# Mutating a minibinder against a T9SS type A sorting domain-containing protein

The target was a T9SS type A sorting domain-containing protein from a Balneolaceae bacterium.

Target sequence: MLKFSAGGEFLYAATQGEGVFRYQLREVVTTSTEPSLDVPKQIRLNQNYPNPFNPSTVIRYSLAQAAMVQLEVFDTSGRKVATLVHRHKAAGEHTVTFDASKLSSGIYLYKLNANGHQISRKMTLVK

Starting binder: DDEFEEALKKYPKIMQEAMRESKKEYEAKGYKRVYFLFRLNDNGNHEFIAFPEKLLEETLKIYLQ

Modelled complex:
């Protein structure tokens, strides 16, 4: 993954499911004056965007601390139709894509499980 | 900025839009540096985490193991 900056320095690092790219990282400058943007205070599951969607959407969630995360999609009968995330995740704001090209139009639930907390939201697939 | 846009071109357009929005949000809050770590996860989904520089080492330990 490439390094970049915008209004300062921004760093990209990418890992593929088949491998990990290691890049020489710039030294991180730490100051005693912390930025106003901090670690999320609580777990949060955002509404997907776009919604309704066709056939891809993005789901954002926040973790207050590192946790084992399960993000799953269910149909209205309660049947699991996809697992989007099942992995240990760092504290921070996360974004994941969902490609529903193989599913039928309808209402689906996506559920976030982390740290003993469970949050669900609805999304609408319109093909 | 030019480097950010060049890096985005490797990803699906919906992910590119999500990254631009995240970058705008951090910049609007006056954040000087924001780091993004991308992954094609084991479930076949593209994902990223956005985090401030103070979490860089901890985040890398989790993802680069």
């Amino acid at each position: 993954m490439l390094k970049f900056s915008a209004g300062g320095e921004f760093l990209y690092a990418a890992t593929q499911g088949e491998g990990v790219f290691r890049y020489q990282l710039r030294e991180v400058v730490t100051t005693s004056t912390e930025p106003s943007l901090d670690v999320p205070k609580q777990i949060r599951l955002n509404q997907n965007y776009p919604n309704p969607f066709n056939p891809s959407t993005v789901i954002r969630y926040s973790l207050a601390q590192a946790a084992m995360v399960q993000l799953e999609v269910f149909d209205t009968s309660g049947r699991k139709v996809a697992t989007l995330v099942h992995r240990h995740k760092a504290a921070g704001e996360h974004t994941v894509t969902f490609d529903a090209s193989k599913l039928s139009s309808g209402i689906y639930l996506y559920k976030l499980n982390a740290n003993g907390h469970q949050i669900s939201r609805k999304m609408t697939l319109v093909k | 900025d030019d480097e950010f846009e060049e890096a985005l071109k490797k990803y699906p357009k919906i992910m590119q839009e999500a990254m631009r929005e995240s970058k705008k949000e951090y910049e609007a809050k006056g954040y000087k540096r924001v780091y993004f770590l991308f992954r094609l996860n084991d479930n076949g989904n593209h994902e990223f985490i956005a985090f401030p520089e103070k979490l860089l080492e901890e985040t890398l330990k989790i993802y680069l193991q």

All structures and outcomes here came from a prediction model, not from measurement, and real binding may differ.

## The binder's helix 2, strand 2 and nearby loop

We begin with M15T, in helix 2 of the binder, which scored below the starting design. The methionine had rested against target T97, and with threonine the complex could not be placed with confidence. A short, branched side chain probably lacked the reach for that contact.

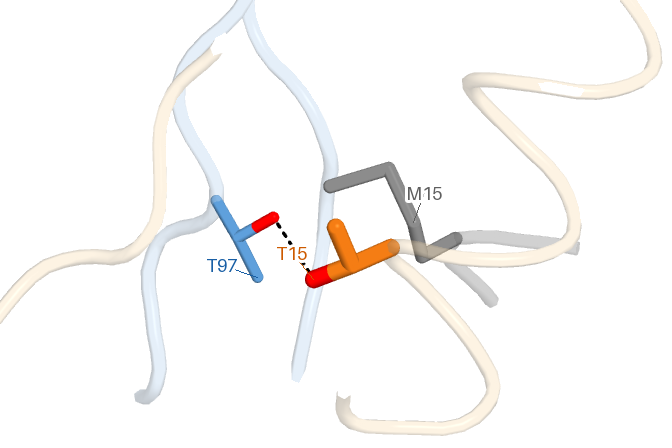
M15T beside target T97, with the old side chain in gray, the new one in orange and the target in blue. Throughout, dashed lines are the polar contacts of just the one model drawn; the text counts only contacts that most of the models share.

L56N, in the loop after strand 2, outperformed the starting design in silico and became the parent sequence. The leucine had only grazed target L11 and V28, and the asparagine made no lasting contact. The binder shifted, however: its K29 formed a salt bridge with target D38, its Y31 leaned on that same aspartate, and its Q65 backbone hydrogen-bonded to target R87. Binder F4, Y26 and V34 gave up packing contacts. The benefit may therefore have come from the new pose.

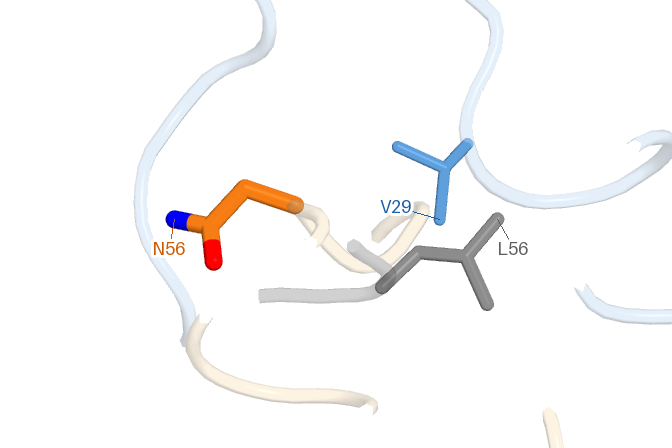
L56N near target V29, with the old binder laid onto the new pose.

For E47D, in strand 2, the predicted effect was negative. Like glutamate, aspartate paired with target K89 and touched target V96. But the pose moved, and despite new contacts elsewhere, binder N41 lost its hydrogen bond to target L84 and binder D42 its salt bridge to target R87. Holding the same partners with a shorter side chain may have pulled the neighbors out of place.

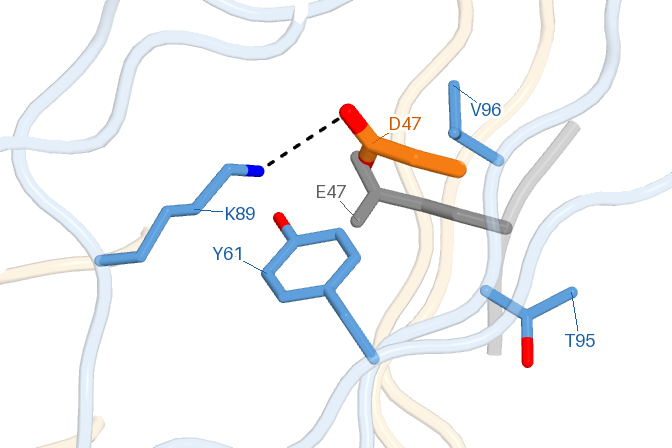
E47D with target Y61, K89, T95 and V96.

Back in helix 2, I14T underperformed the parent sequence in silico. Isoleucine had spanned target S56, T57 and V58, whereas threonine reached only S56. The binder also shifted and lost the backbone hydrogen bond from its A50 to target E93. This patch seemed to need the larger nonpolar surface.

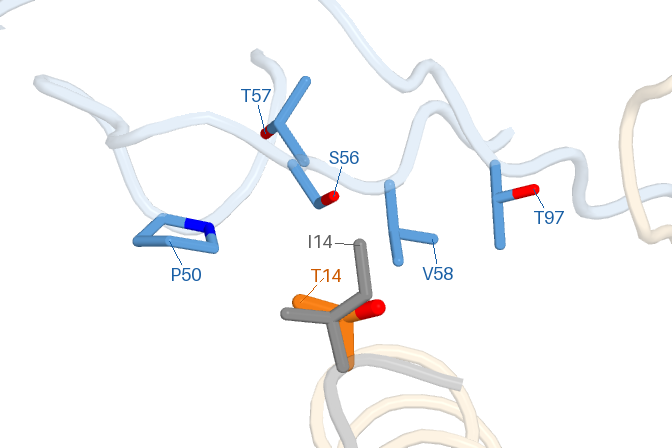
I14T with target S56, T57, V58 and T97.

The loop mutation E53D scored about level with the parent sequence and was not kept. Glutamate had hydrogen-bonded to the backbone of target S36 and L37, while aspartate found no regular partner. In the shifted pose, binder K29 also parted from target D38. Apparently these contacts counted for little at this stage.

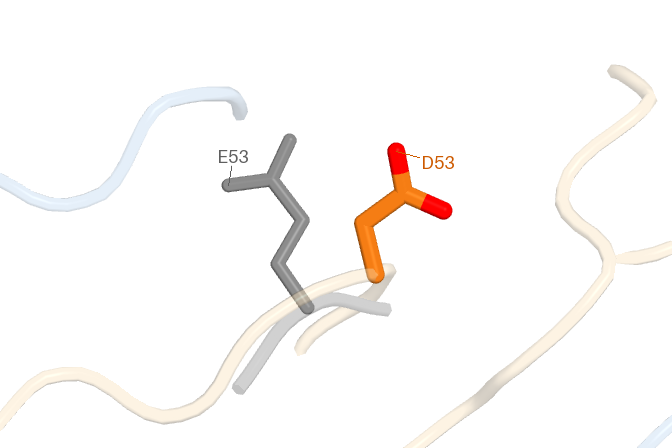
E53D, with the old binder laid onto the new pose and no target residue close enough to draw.

P52Q, at the end of strand 2, was far inferior by the score. Proline had merely brushed target D38, yet the glutamine mutant had no reliable placement. So faint a contact did not explain the loss. Perhaps the proline ring mattered because it restrained the binder's own backbone.

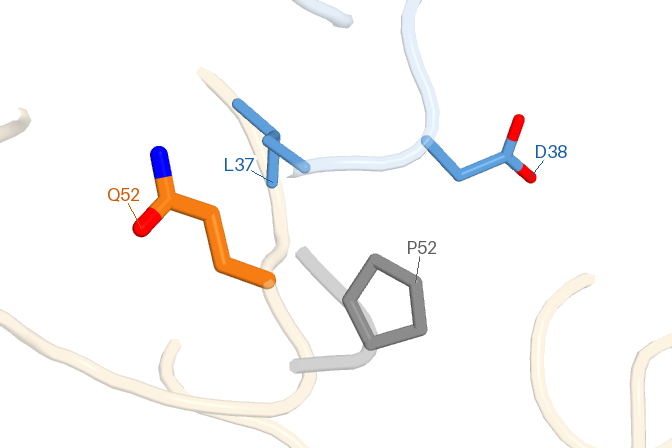
P52Q laid onto the earlier pose, near target L37 and D38.

The F48M mutant scored below the parent sequence. Methionine preserved both the backbone hydrogen bond and the packing between this strand 2 position and target T95. Although two contacts appeared elsewhere, binder I49 left target H94, binder A50 lost its bond to target E93, and binder R39 drew away from target R87. The rigid aromatic ring may have supported the strand better than a flexible chain could.

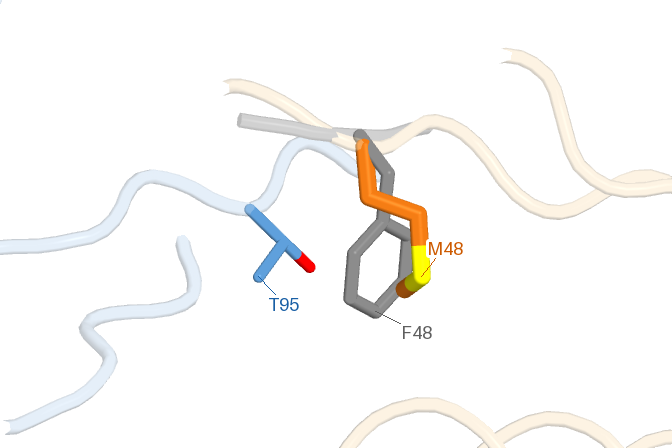
F48M against target T95.

E47A underperformed by a wide margin in silico. Alanine removed the carboxylate that had paired with target K89 and most of the side chain that had met target V96, and no trustworthy complex emerged. Taken with the milder loss for aspartate, this suggested that both charge and length mattered.

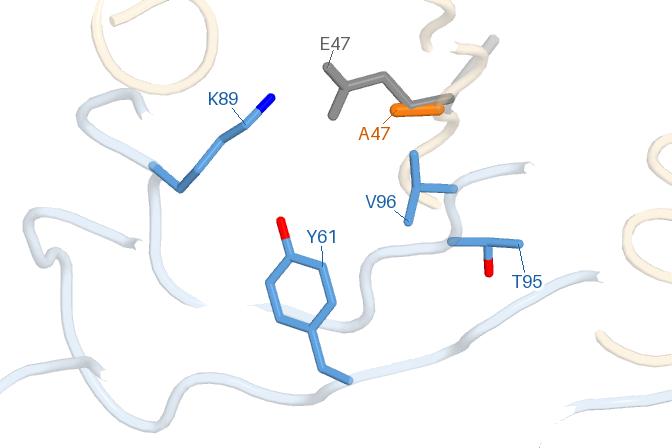
E47A laid onto the earlier pose, with target Y61, K89, T95 and V96.

## The binder's strand 1

The predicted effect of L37F was strongly negative. Leucine had made only slight contact with target Y12, and phenylalanine left the docking uncertain. The ring may have crowded the interface or the binder's own core, though the contacts did not settle this.

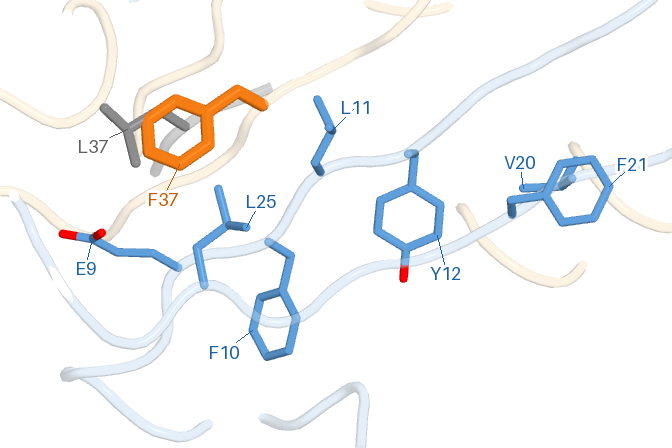
L37F among target F10, L11, Y12, V20 and F21.

N41K also scored far below the parent sequence. The asparagine had hydrogen-bonded to the backbone of target L84, and with lysine the model found no convincing arrangement. A long, charged side chain was probably a poor substitute for a compact amide so close to the target's main chain.

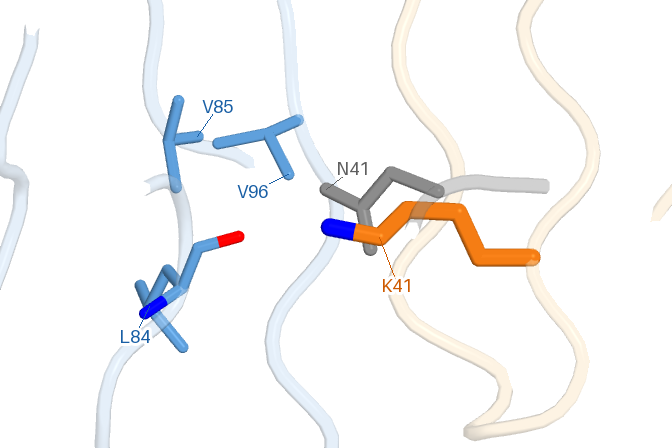
N41K laid onto the earlier pose, with target L84, V85 and V96.

F38V was superior by the score and joined L56N in the parent sequence. Phenylalanine had lain against target L11 and Y12. Valine kept the Y12 contact and made a backbone hydrogen bond with target F10, while binder E3 reached target G19 and binder I14 reached target T97. Valine suits β-strands, and its smaller size may have let the two backbones approach.

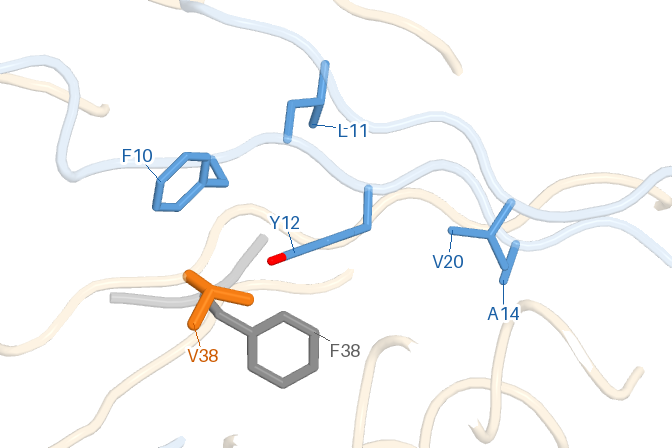
F38V with target F10, L11, Y12, A14 and V20.

N41D proved far inferior to this new parent sequence by the score. The hydrogen bond to target L84 vanished, binder N43 came away from target T83 and L84, and binder Q65 released target R87. Only a contact between binder Y35 and target F10 was added. Aspartate has nearly the shape of asparagine, but its side chain cannot donate a hydrogen bond to a backbone carbonyl. Together with the lysine result, this pointed to a need for a short, neutral donor.

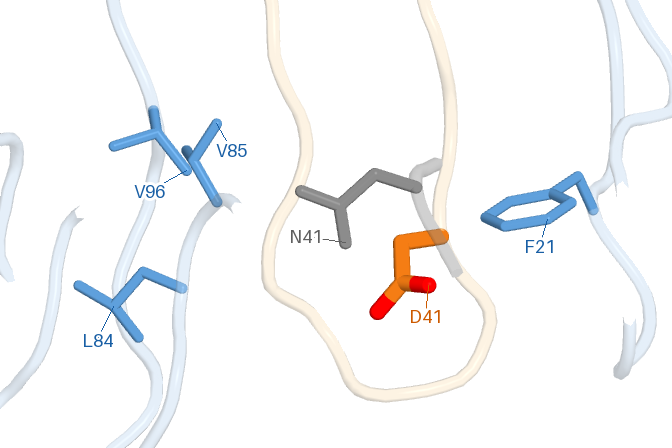
N41D with target F21, L84, V85 and V96.

## The binder's helix 3 and both strands

Y63W, in helix 3, greatly outperformed the parent sequence in silico and was carried forward with L56N and F38V. Tyrosine had touched target A90 and hydrogen-bonded to the backbone of target A91, whereas tryptophan only skimmed target R87 and K89. As the pose changed, binder T59 settled against A90, and binder E3, R33 and I49 lost contacts with target G19, E18 and G92, respectively. These changes did not account for so large a gain. The bigger ring may have improved how the helix was seated.

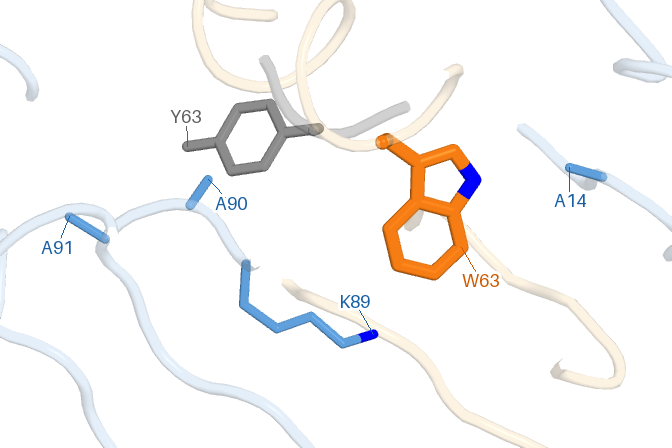
Y63W with target A14, K89, A90 and A91.

In strand 2, F48I scored far below the updated parent sequence. Isoleucine, like methionine before it, retained the backbone bond and packing with target T95. Yet the binder moved, separating its S22 from target R60, its Y26 from target D38 and its R39 from target R87. Two nonpolar replacements had now kept the local contacts and lost others, suggesting a structural role for the phenylalanine ring.

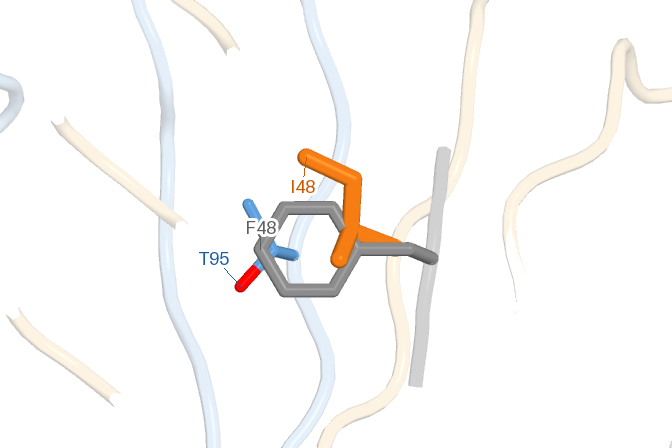
F48I against target T95.

R39Q, in strand 1, had a large negative predicted effect. Arginine had lain against target R87, close to the positive charges of both R87 and K89. Glutamine removed that like-charge pairing and hydrogen-bonded to K89. Contacts around binder N43 were rearranged and binder I49 regained target G92, but binder S22 lost its bond to target R60 and binder N45 its packing on target L84. Arginine's long side chain may have contributed more in packing than it cost in repulsion.

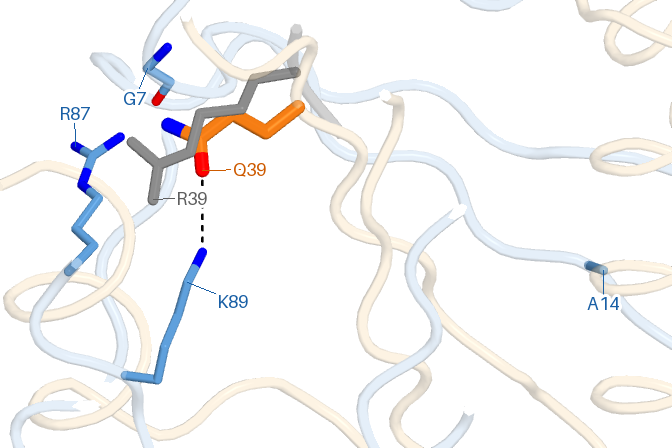
R39Q with target G7, A14, R87 and K89.

L64W, in helix 3, was inferior by the score. Leucine had been in marginal contact with target V20 and R87, while tryptophan pressed against target L2 and A14. The pose shifted, and binder Y26 lost target D38. Making room for the ring may have cost more than its new contacts returned.

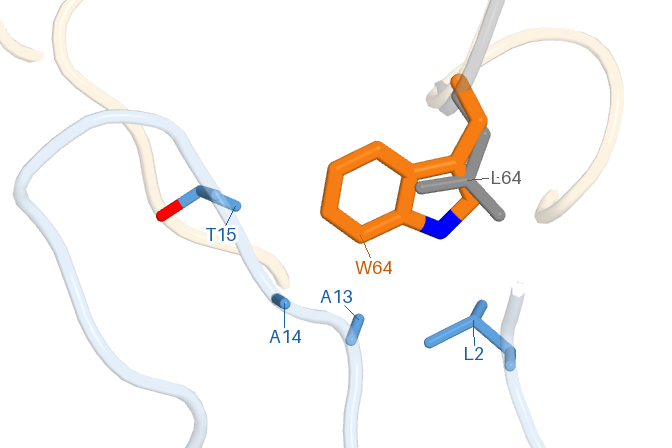
L64W with target L2, A13, A14 and T15, the old binder laid onto the new pose.

## The binder's hairpin loop and helix 2

D42P, in the loop between the strands, underperformed in silico. It traded a salt bridge with target R87 for packing against target Q16. Binder G44 and N45 found new partners along target T97 to D99, but binder N41 and N43 lost their hold on the target's T83 and L84 stretch. Proline probably reshaped the turn as well as removing its charge.

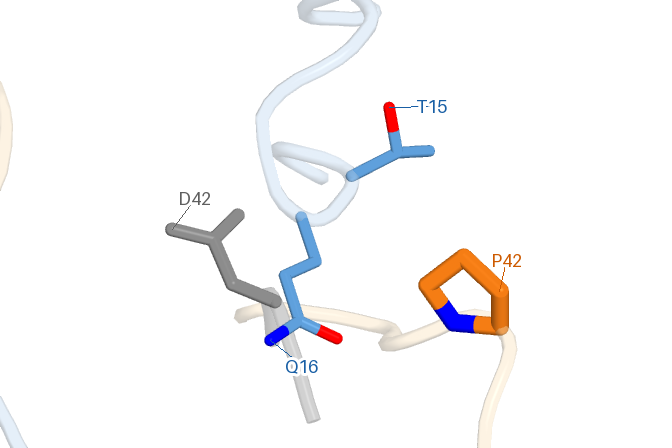
D42P near target T15 and Q16, with the old binder laid onto the new pose.

With K23D, in helix 2, the score fell far below that of the parent sequence. The lysine had no persistent target contact, yet the mutant could not be docked with confidence, so the contacts offered no explanation. Aspartate may have weakened the helix or been repelled by target E9.

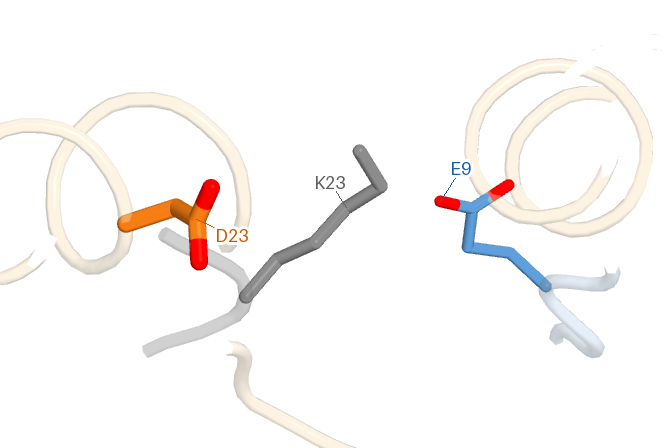
K23D laid onto the earlier pose, near target E9.

## The whole interface

The best design combined L56N, F38V and Y63W. It scored far above the starting design, and its interface was predicted with confidence.

Final binder: DDEFEEALKKYPKIMQEAMRESKKEYEAKGYKRVYFLVRLNDNGNHEFIAFPEKLNEETLKIWLQ

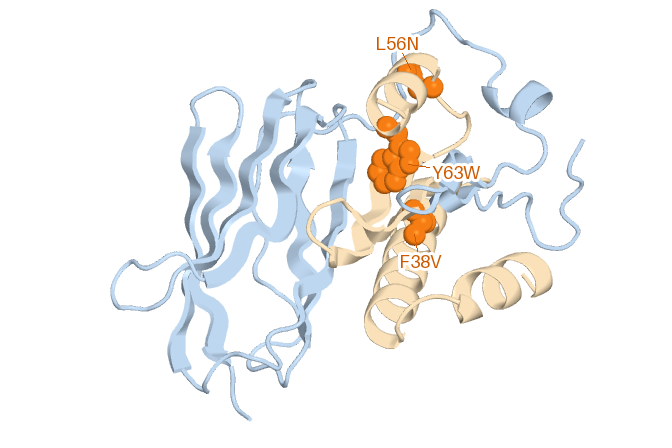
The final complex, with the target in pale blue, the binder in pale orange and the side chains that differ from the start as orange spheres.

For this target, the predictions favored a binder strand paired edge to edge, with the backbones of binder H46, F48 and A50 bonded to target T97, T95 and E93. Phenylalanine was preferred at binder position 48, and proline at 52. Alongside, the long nonpolar side chains of binder I14 and M15 covered target S56 to V58 and T97.

Around target L84, R87 and K89, the model preferred a neutral amide at binder position 41, aspartate at 42, full-length glutamate at 47 and, despite its charge, arginine at 39. It also favored a small strand residue at binder position 38, polar asparagine at 56 and tryptophan at 63, although the last two had little direct contact with the target.

The predictions argued against shortening binder residues 14, 15 or 47, placing a charge at 41 or a proline at 42, adding aromatic bulk at 37 or 64, and reversing the charge at 23. They also cautioned against treating a residue as free to change simply because it made little contact with the target.